Student: The target is peptidase inhibitor family I36, from Actinomycetes.

Target sequence: MLLATTATVGLGLAALPATAAPATGHTGVLNAGGACSSGNFCLYENSEYNENAGDHWRNLRASDKDFDNNNWRDAVGGDSGDGMNDETSSVKNRSGCTVALYQNADHKGDHTVFANGTYDAYLSNNKIGDNRASSAKFVC

Starting binder: MKLIKYKVVEEEHDGLNFKLKAELESDDGRIYTLGLIKDDEGISAGFEVRDKNGKKIPLKPKEDNKKDRKEAKEIAKKLYKELQ

Co-folded model of the target and the binder:
């Protein structure tokens, strides 16, 4: 008797086989800023989770109403000095919550909702759009 | 590619656990600054690349540093495992 409710669905695929993943172009953890530790909603400056370009990243564990208050982190986890507002191109949701990513601050404007365990390598394919995210709202 | 310097660290930044910071030089003189991360999904790395004159090279979709980044990561992973 097989149930599709197992926790293996929608994996960020660290060490697990890539099966039955959500409809994304990727089934595993990408290196060089592609990491997304459990409990986080992970944002990447470049598409494909920074796999082929850029090392700027940021992880969130709770709602953030104004990305203008944040800089990207650099390759060694430090402050890059680069503001992250309107620069997100891909995300991974391992937060345990549903996360809505909004075009404008204060959870306003166009948005896309990411269920826990989902990924999106190209925000340009979403209502939110590429390089437009300004706030994130967690619904736990 | 050649390891220039490294430092074993224990730093958490936004849920990512950094275990090693390293600097490596490619045969053509580029400098790769690497942060080695260990988390629940395995070992990964973040990179910054500078040319021989110290100018940061953007990590755009260019294939010419991907081989070097892979090599640098493997050197760093091997070093980290040996220090355990």
């Amino acid at each position: 008797m097989l149930l599709a409710t197992t926790a293996t669905v929608g994996l960020g695929l660290a060490a697990l086989p890539a099966t039955a993943a959500p409809a994304t172009g990727h089934t595993g953890v990408l290196n060089a800023g592609g990491a997304c530790s459990s409990g986080n909603f992970c944002l990447y400056e470049n598409s494909e989770y920074n796999e082929n370009a850029g090392d700027h990243w940021r992880n969130l564990r709770a709602s953030d109403k104004d990305f203008d208050n944040n800089n990207w982190r650099d390759a060694v986890g430090g402050d890059s000095g680069d503001g992250m507002n309107d620069e997100t191109s891909s995300v991974k949701n391992r937060s345990g919550c549903t996360v809505a990513l909004y075009q404008n601050a204060d959870h306003k404007g166009d948005h896309t909702v990411f269920a826990n365990g989902t990924y999106d390598a190209y925000l340009s394919n979403n209502k939110i759009g590429d390089n437009r995210a300004s706030s994130a709202k967690f619904v736990c | 590619m050649k390891l220039i310097k490294y430092k074993v660290v224990e730093e958490e930044h936004d849920g990512l656990n950094f275990k090693l910071k390293a600097e490596l030089e490619s045969d053509d003189g580029r400098i790769y600054t690497l942060g080695l991360i260990k988390d629940d999904e395995g070992i990964s790395a973040g990179f910054e690349v500078r040319d021989k004159n110290g100018k940061k090279i953007p990590l755009k979709p260019k294939e010419d540093n991907k081989k070097d980044r892979k090599e640098a990561k493997e050197i760093a992973k091997k070093l980290y495992k040996e220090l355990q």

All structures and binding outcomes here are computed predictions, not assay measurements.

What happens with lysine in place of the binder's Phe47 and glutamine in place of Lys66?

Tutor: That variant is a poorer predicted binder. Position 47, on a strand, only grazes target Asp55 and Ala75 either way, and helix position 66 loses a faint touch on target Asn52. Such marginal contacts explain little.

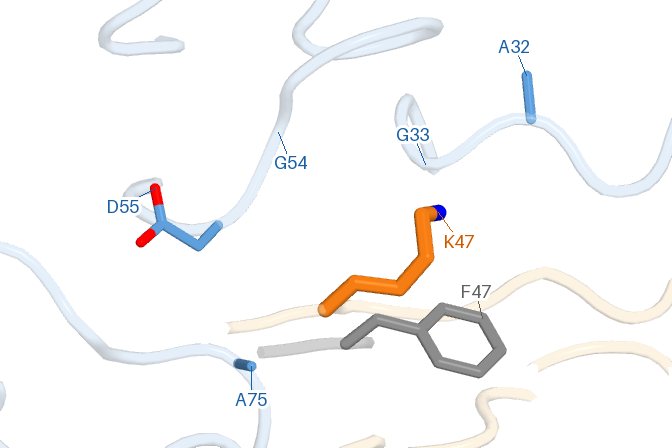
Lysine in place of Phe47 near target Gly54, Asp55 and Ala75, with the old side chain gray, the new one orange and target residues blue. Dashes in these pictures mark polar contacts in a single prediction; the text follows the consensus of the predictions, so the two can differ.

Student: And tyrosine in place of Phe47, with glutamine in place of Pro61?

Tutor: The pair is predicted to be neutral. Tyrosine keeps a ring lying loosely by target Asp55 and Ala75, and loop position 61 gives up only a glancing contact with target Asn52.

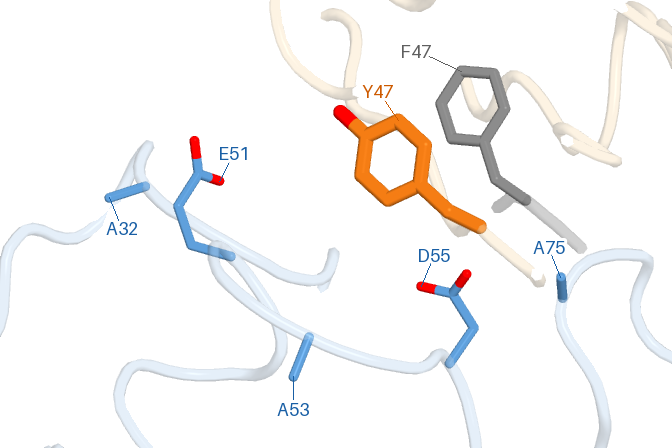
Tyrosine in place of Phe47 near target Ala53, Asp55 and Ala75.

Student: What about glutamate in place of Asp14?

Tutor: Predicted affinity increases, making this the running best. The loop aspartate already forms salt bridges with target Arg58 and Arg73. Glutamate keeps them, adds packing on Arg58, and gains hydrogen bonds to target Ser37 and the backbone of target Asn59. Its extra methylene probably lets the same charge settle in more comfortably.

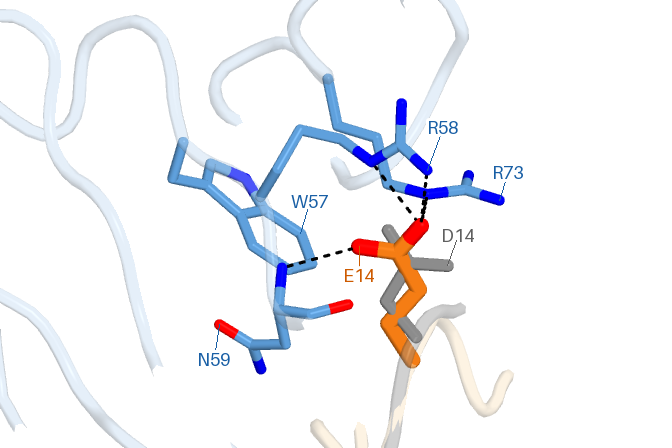
Glutamate in place of Asp14 among target Trp57, Arg58, Asn59 and Arg73.

Student: Suppose we put valine in place of Glu14 and phenylalanine in place of Leu16?

Tutor: Predicted affinity drops sharply, and no reliable binding mode emerges. Valine cannot pair with the target's arginines, and a ring may crowd the spot where Leu16 meets target Ala35, Ser37 and Trp57. Either could be responsible.

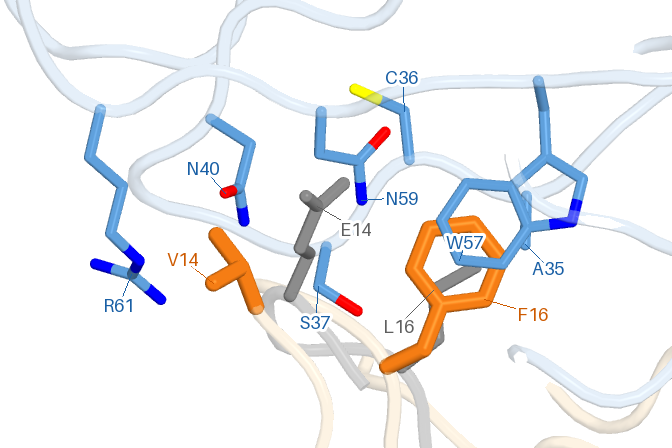
Valine in place of Glu14 and phenylalanine in place of Leu16, near target Ala35, Ser37, Trp57 and Asn59.

Student: How about glutamate in place of His13 and tyrosine in place of Phe18?

Tutor: This is expected to hurt badly, leaving the binder's placement uncertain. Both original strand residues rest against target Trp57 and Gly77, and His13 hydrogen-bonds to the Gly77 backbone. A new charge or hydroxyl may fit that patch poorly.

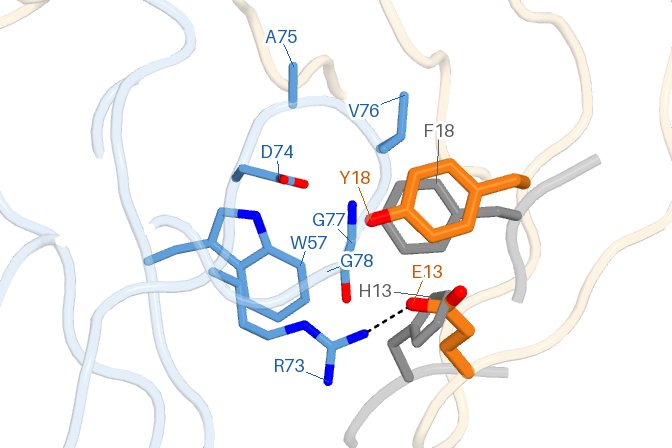
Glutamate in place of His13 and tyrosine in place of Phe18, near target Trp57, Arg73, Val76 and Gly77.

Student: Glutamine in place of Glu48, and tyrosine in place of Arg69?

Tutor: Predicted affinity holds steady, though the binder shifts. Gln48 hydrogen-bonds to target Asp55, while helix position 69 trades a hydrogen bond to the backbone of target Asn52 for packing on target Ala32. Gains and losses may cancel.

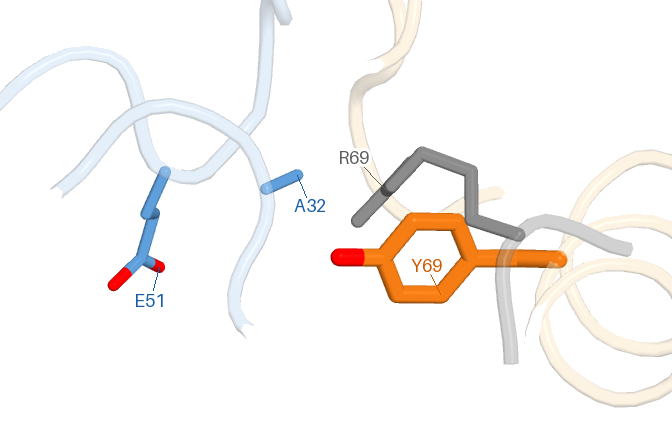
Tyrosine in place of Arg69 near target Ala32 and Glu51, with the old binder laid onto the new pose.

Student: What does isoleucine in place of Glu14 do, alongside phenylalanine in place of Leu34?

Tutor: It gives a far poorer predicted binder, with no dependable docking. Leu34 only brushes target Val76, so I suspect the lost salt bridges at position 14, though the added bulk at 34 could also matter.

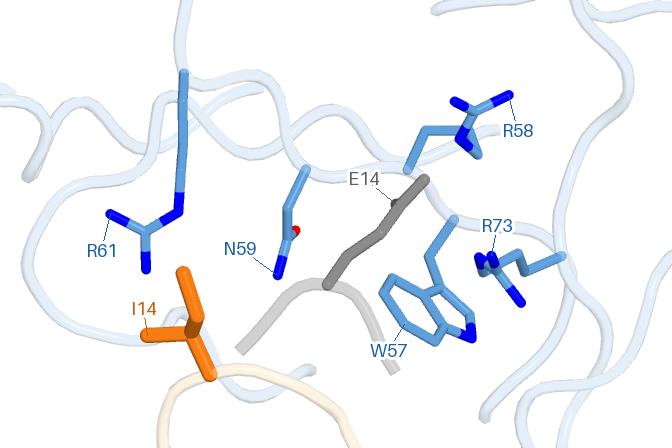
Isoleucine in place of Glu14, laid onto the earlier pose near target Arg58, Asn59 and Arg73.

Student: Take aspartate in place of Glu41, with tyrosine in place of Arg69.

Tutor: The predicted effect is neutral. The shorter loop acid still pairs with target Arg94. Tyr69 loses the hydrogen bond to target Asn52, apparently at little cost.

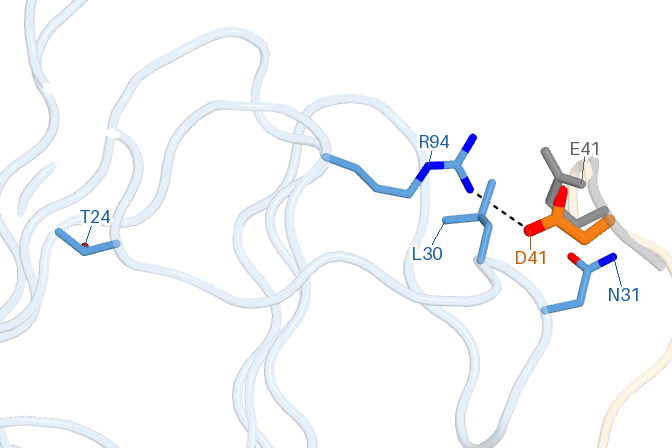
Aspartate in place of Glu41 near target Asn31 and Arg94.

Student: And glutamine in place of Leu16, with tyrosine in place of Leu59?

Tutor: This is a better predicted binder and becomes the running best. Gln16 retains leucine's packing on target Ala35 and Trp57, while its amide can exploit polar neighbors: it hydrogen-bonds to the side chain and backbone of target Ser37. Loop residue Tyr59 stays against target Ala53 and adds a hydrogen bond to target Glu51. Either mutation, or both, could supply the gain.

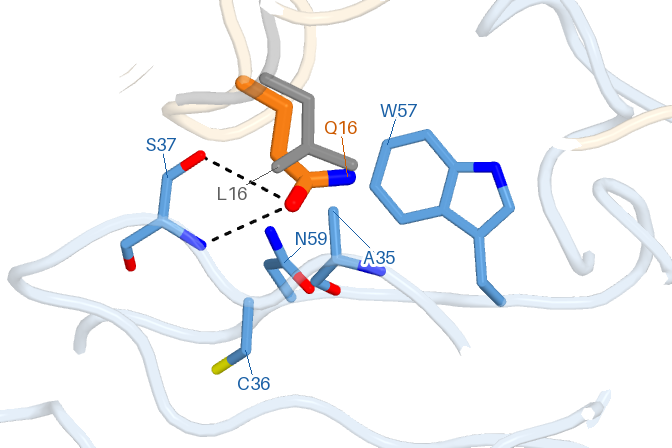
Glutamine in place of Leu16 beside target Ala35, Ser37, Trp57 and Asn59.

Student: What of proline in place of Glu12 and aspartate in place of Glu41?

Tutor: They are predicted to be strongly deleterious, and no trustworthy complex forms. Glu12 has no stable target contact, but Asp41 was tolerated earlier, so proline is the likelier cause. It may distort the strand leading into the binder's His13 and Glu14.

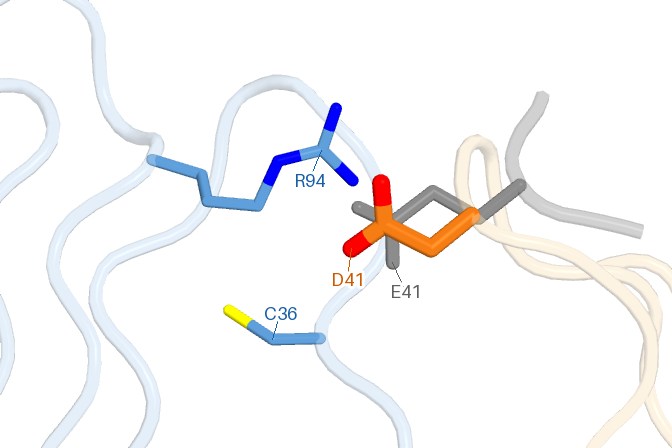
Aspartate in place of Glu41, laid onto the earlier pose near target Cys36 and Arg94.

Student: Alanine in place of Ile37, and leucine in place of Phe47?

Tutor: Predicted affinity decreases. Strand position 37 loses a light touch on target Ser37, and position 47 loses the backbone hydrogen bonds it makes to target Asn52 and Gly54 in the running best. The binder's Gln16 and Asp39 also lose hydrogen bonds to Ser37, suggesting the damage spreads.

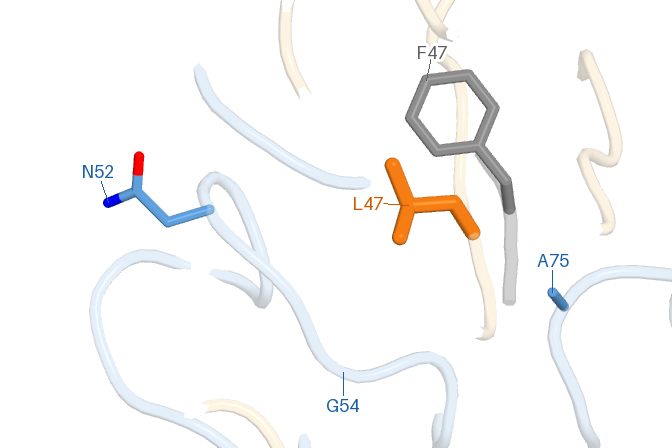
Leucine in place of Phe47 near target Asn52, Gly54 and Ala75.

Student: How does glutamine in place of Glu14 fare, with tryptophan in place of Lys21?

Tutor: It is a poorer predicted binder. Gln14 still lies against target Arg58 and Arg73 but cannot form salt bridges, while Trp21 contacts target Val76 just as lysine does. That points toward the missing charge, without isolating it.

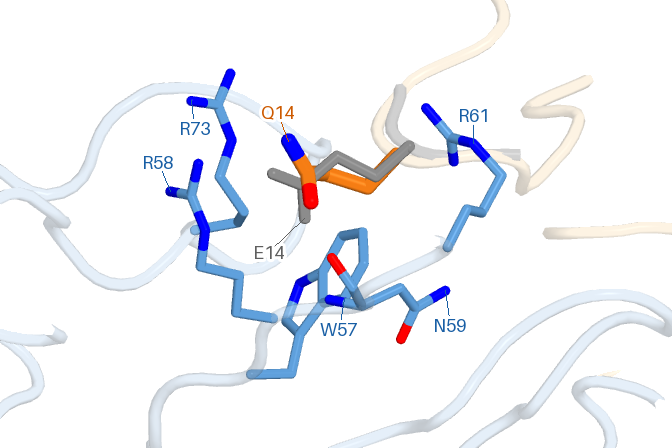
Glutamine in place of Glu14 beside target Arg58, Asn59 and Arg73.

Student: Lysine in place of Glu12, and valine in place of Gln16?

Tutor: Predicted affinity falls steeply. Valine keeps only the packing on target Trp57, losing target Ala35, Asn59 and the hydrogen bonds to Ser37. Position 12 has no lasting contact either way, so the short, nonpolar valine seems the main problem.

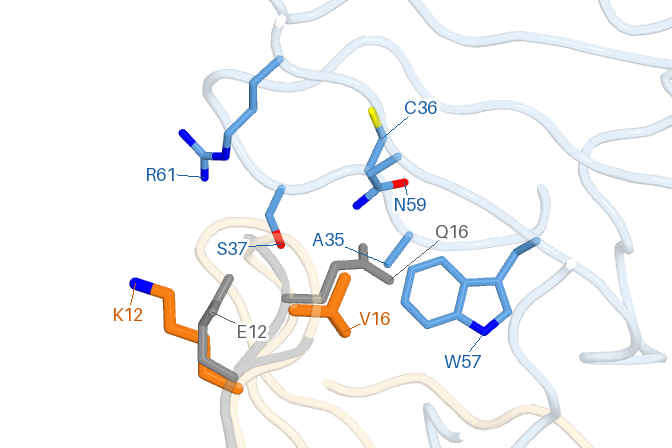
Valine in place of Gln16 and lysine in place of Glu12, with target Ala35, Ser37, Trp57 and Asn59.

Student: What about methionine in place of Gly46 and valine in place of Phe47?

Tutor: The pair is predicted to be beneficial and is carried forward as the running best. Methionine gives this strand a flexible, hydrophobic side chain that packs on target Trp57 and Ala75, which glycine cannot do. The binder's His13 and Glu14 also regain contact with Trp57. Val47 loses the backbone hydrogen bonds to target Asn52 and Gly54, so methionine is the more plausible contributor.

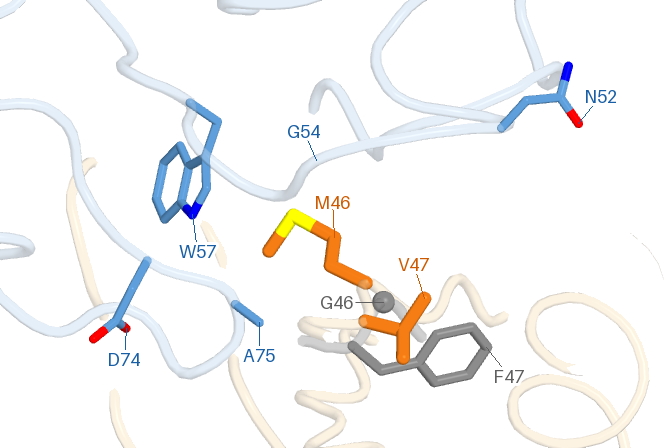
Methionine in place of Gly46 and valine in place of Phe47, near target Asn52, Gly54, Trp57 and Ala75.

Student: And aspartate in place of Glu41, with asparagine in place of Ser44?

Tutor: Predicted affinity is essentially unchanged. Asp41 keeps the salt bridge to target Arg94, and Asn44 adds a hydrogen bond to the backbone of target Gly33. The binder's Asp40 loses its own bridge to Arg94, perhaps offsetting that.

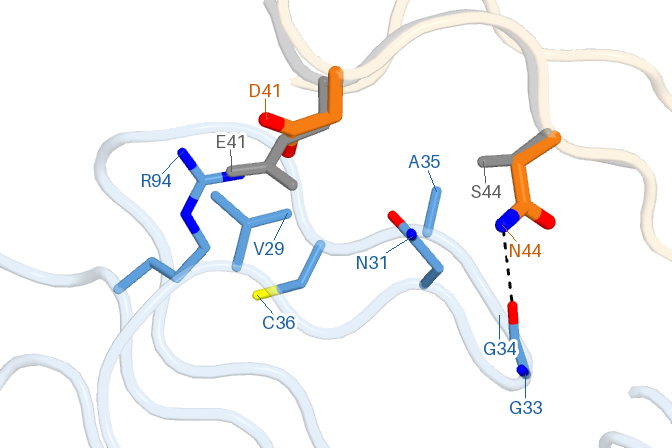
Aspartate in place of Glu41 and asparagine in place of Ser44, near target Gly33, Ala35 and Arg94.

Student: Phenylalanine in place of Glu11, and valine in place of Tyr59?

Tutor: That is expected to hurt greatly. Position 11 still just skims target Val76, and Val59 still packs on target Ala53, so the local contacts don't explain it. The binder's His13 does lose its hold on target Trp57 and the Gly77 backbone, which may matter more.

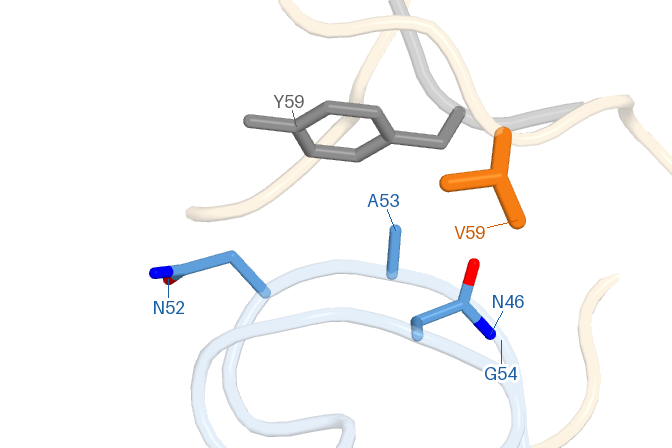
Valine in place of Tyr59 near target Asn46, Ala53 and Gly54.

Student: What happens with aspartate in place of Glu14 and phenylalanine in place of Lys73?

Tutor: The combination is predicted to be deleterious. Asp14 keeps its salt bridges but loses packing on target Arg58 and a hydrogen bond to the backbone of target Asn59, consistent with the earlier comparison of these acids. On the helix, Phe73 swaps a salt bridge with target Glu51 for packing on target Ala32, which may add to the loss.

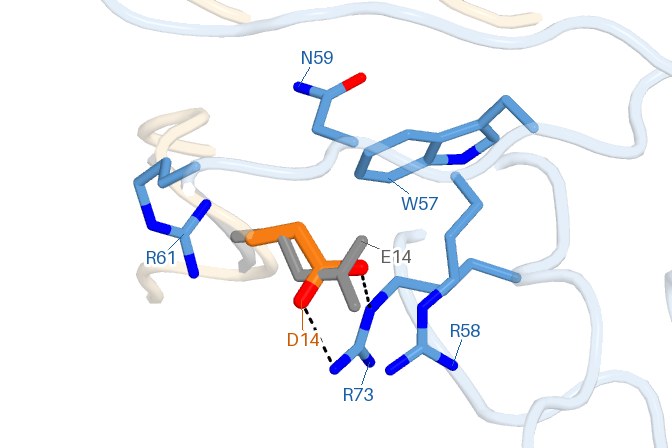
Aspartate in place of Glu14 among target Trp57, Arg58, Asn59 and Arg73.

Student: Where does that leave the design?

Tutor: The overall best carries Glu14, Gln16, Met46, Val47 and Tyr59. It is a far better predicted binder than the start, with a confidently modelled interface.

Final binder: MKLIKYKVVEEEHEGQNFKLKAELESDDGRIYTLGLIKDDEGISAMVEVRDKNGKKIPYKPKEDNKKDRKEAKEIAKKLYKELQ

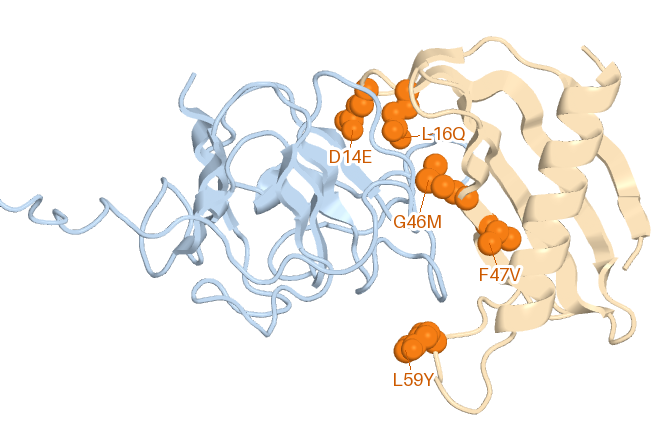
The final complex, with the target pale blue, the binder pale orange and side chains that differ from the start as orange spheres.

Student: So what does this target want from a binder?

Tutor: The predictions favor surrounding target Trp57 with the binder's His13, Glu14, Gln16, Phe18 and Met46. Position 14 does best with a long acid pairing with target Arg58 and Arg73. Position 16 suits a side chain that both packs and hydrogen-bonds to target Ser37, and position 46 a flexible hydrophobic one reaching target Ala75.

At the edges, they favor either acid at 41 facing target Arg94, and keeping Tyr59 against target Ala53 and Lys73 against target Glu51. They disfavor variants that remove the charge at 14, put valine or phenylalanine at 16, introduce proline at 12, or replace His13 and Phe18 together. Those warnings all come from paired mutations, so blame on any single residue remains an inference.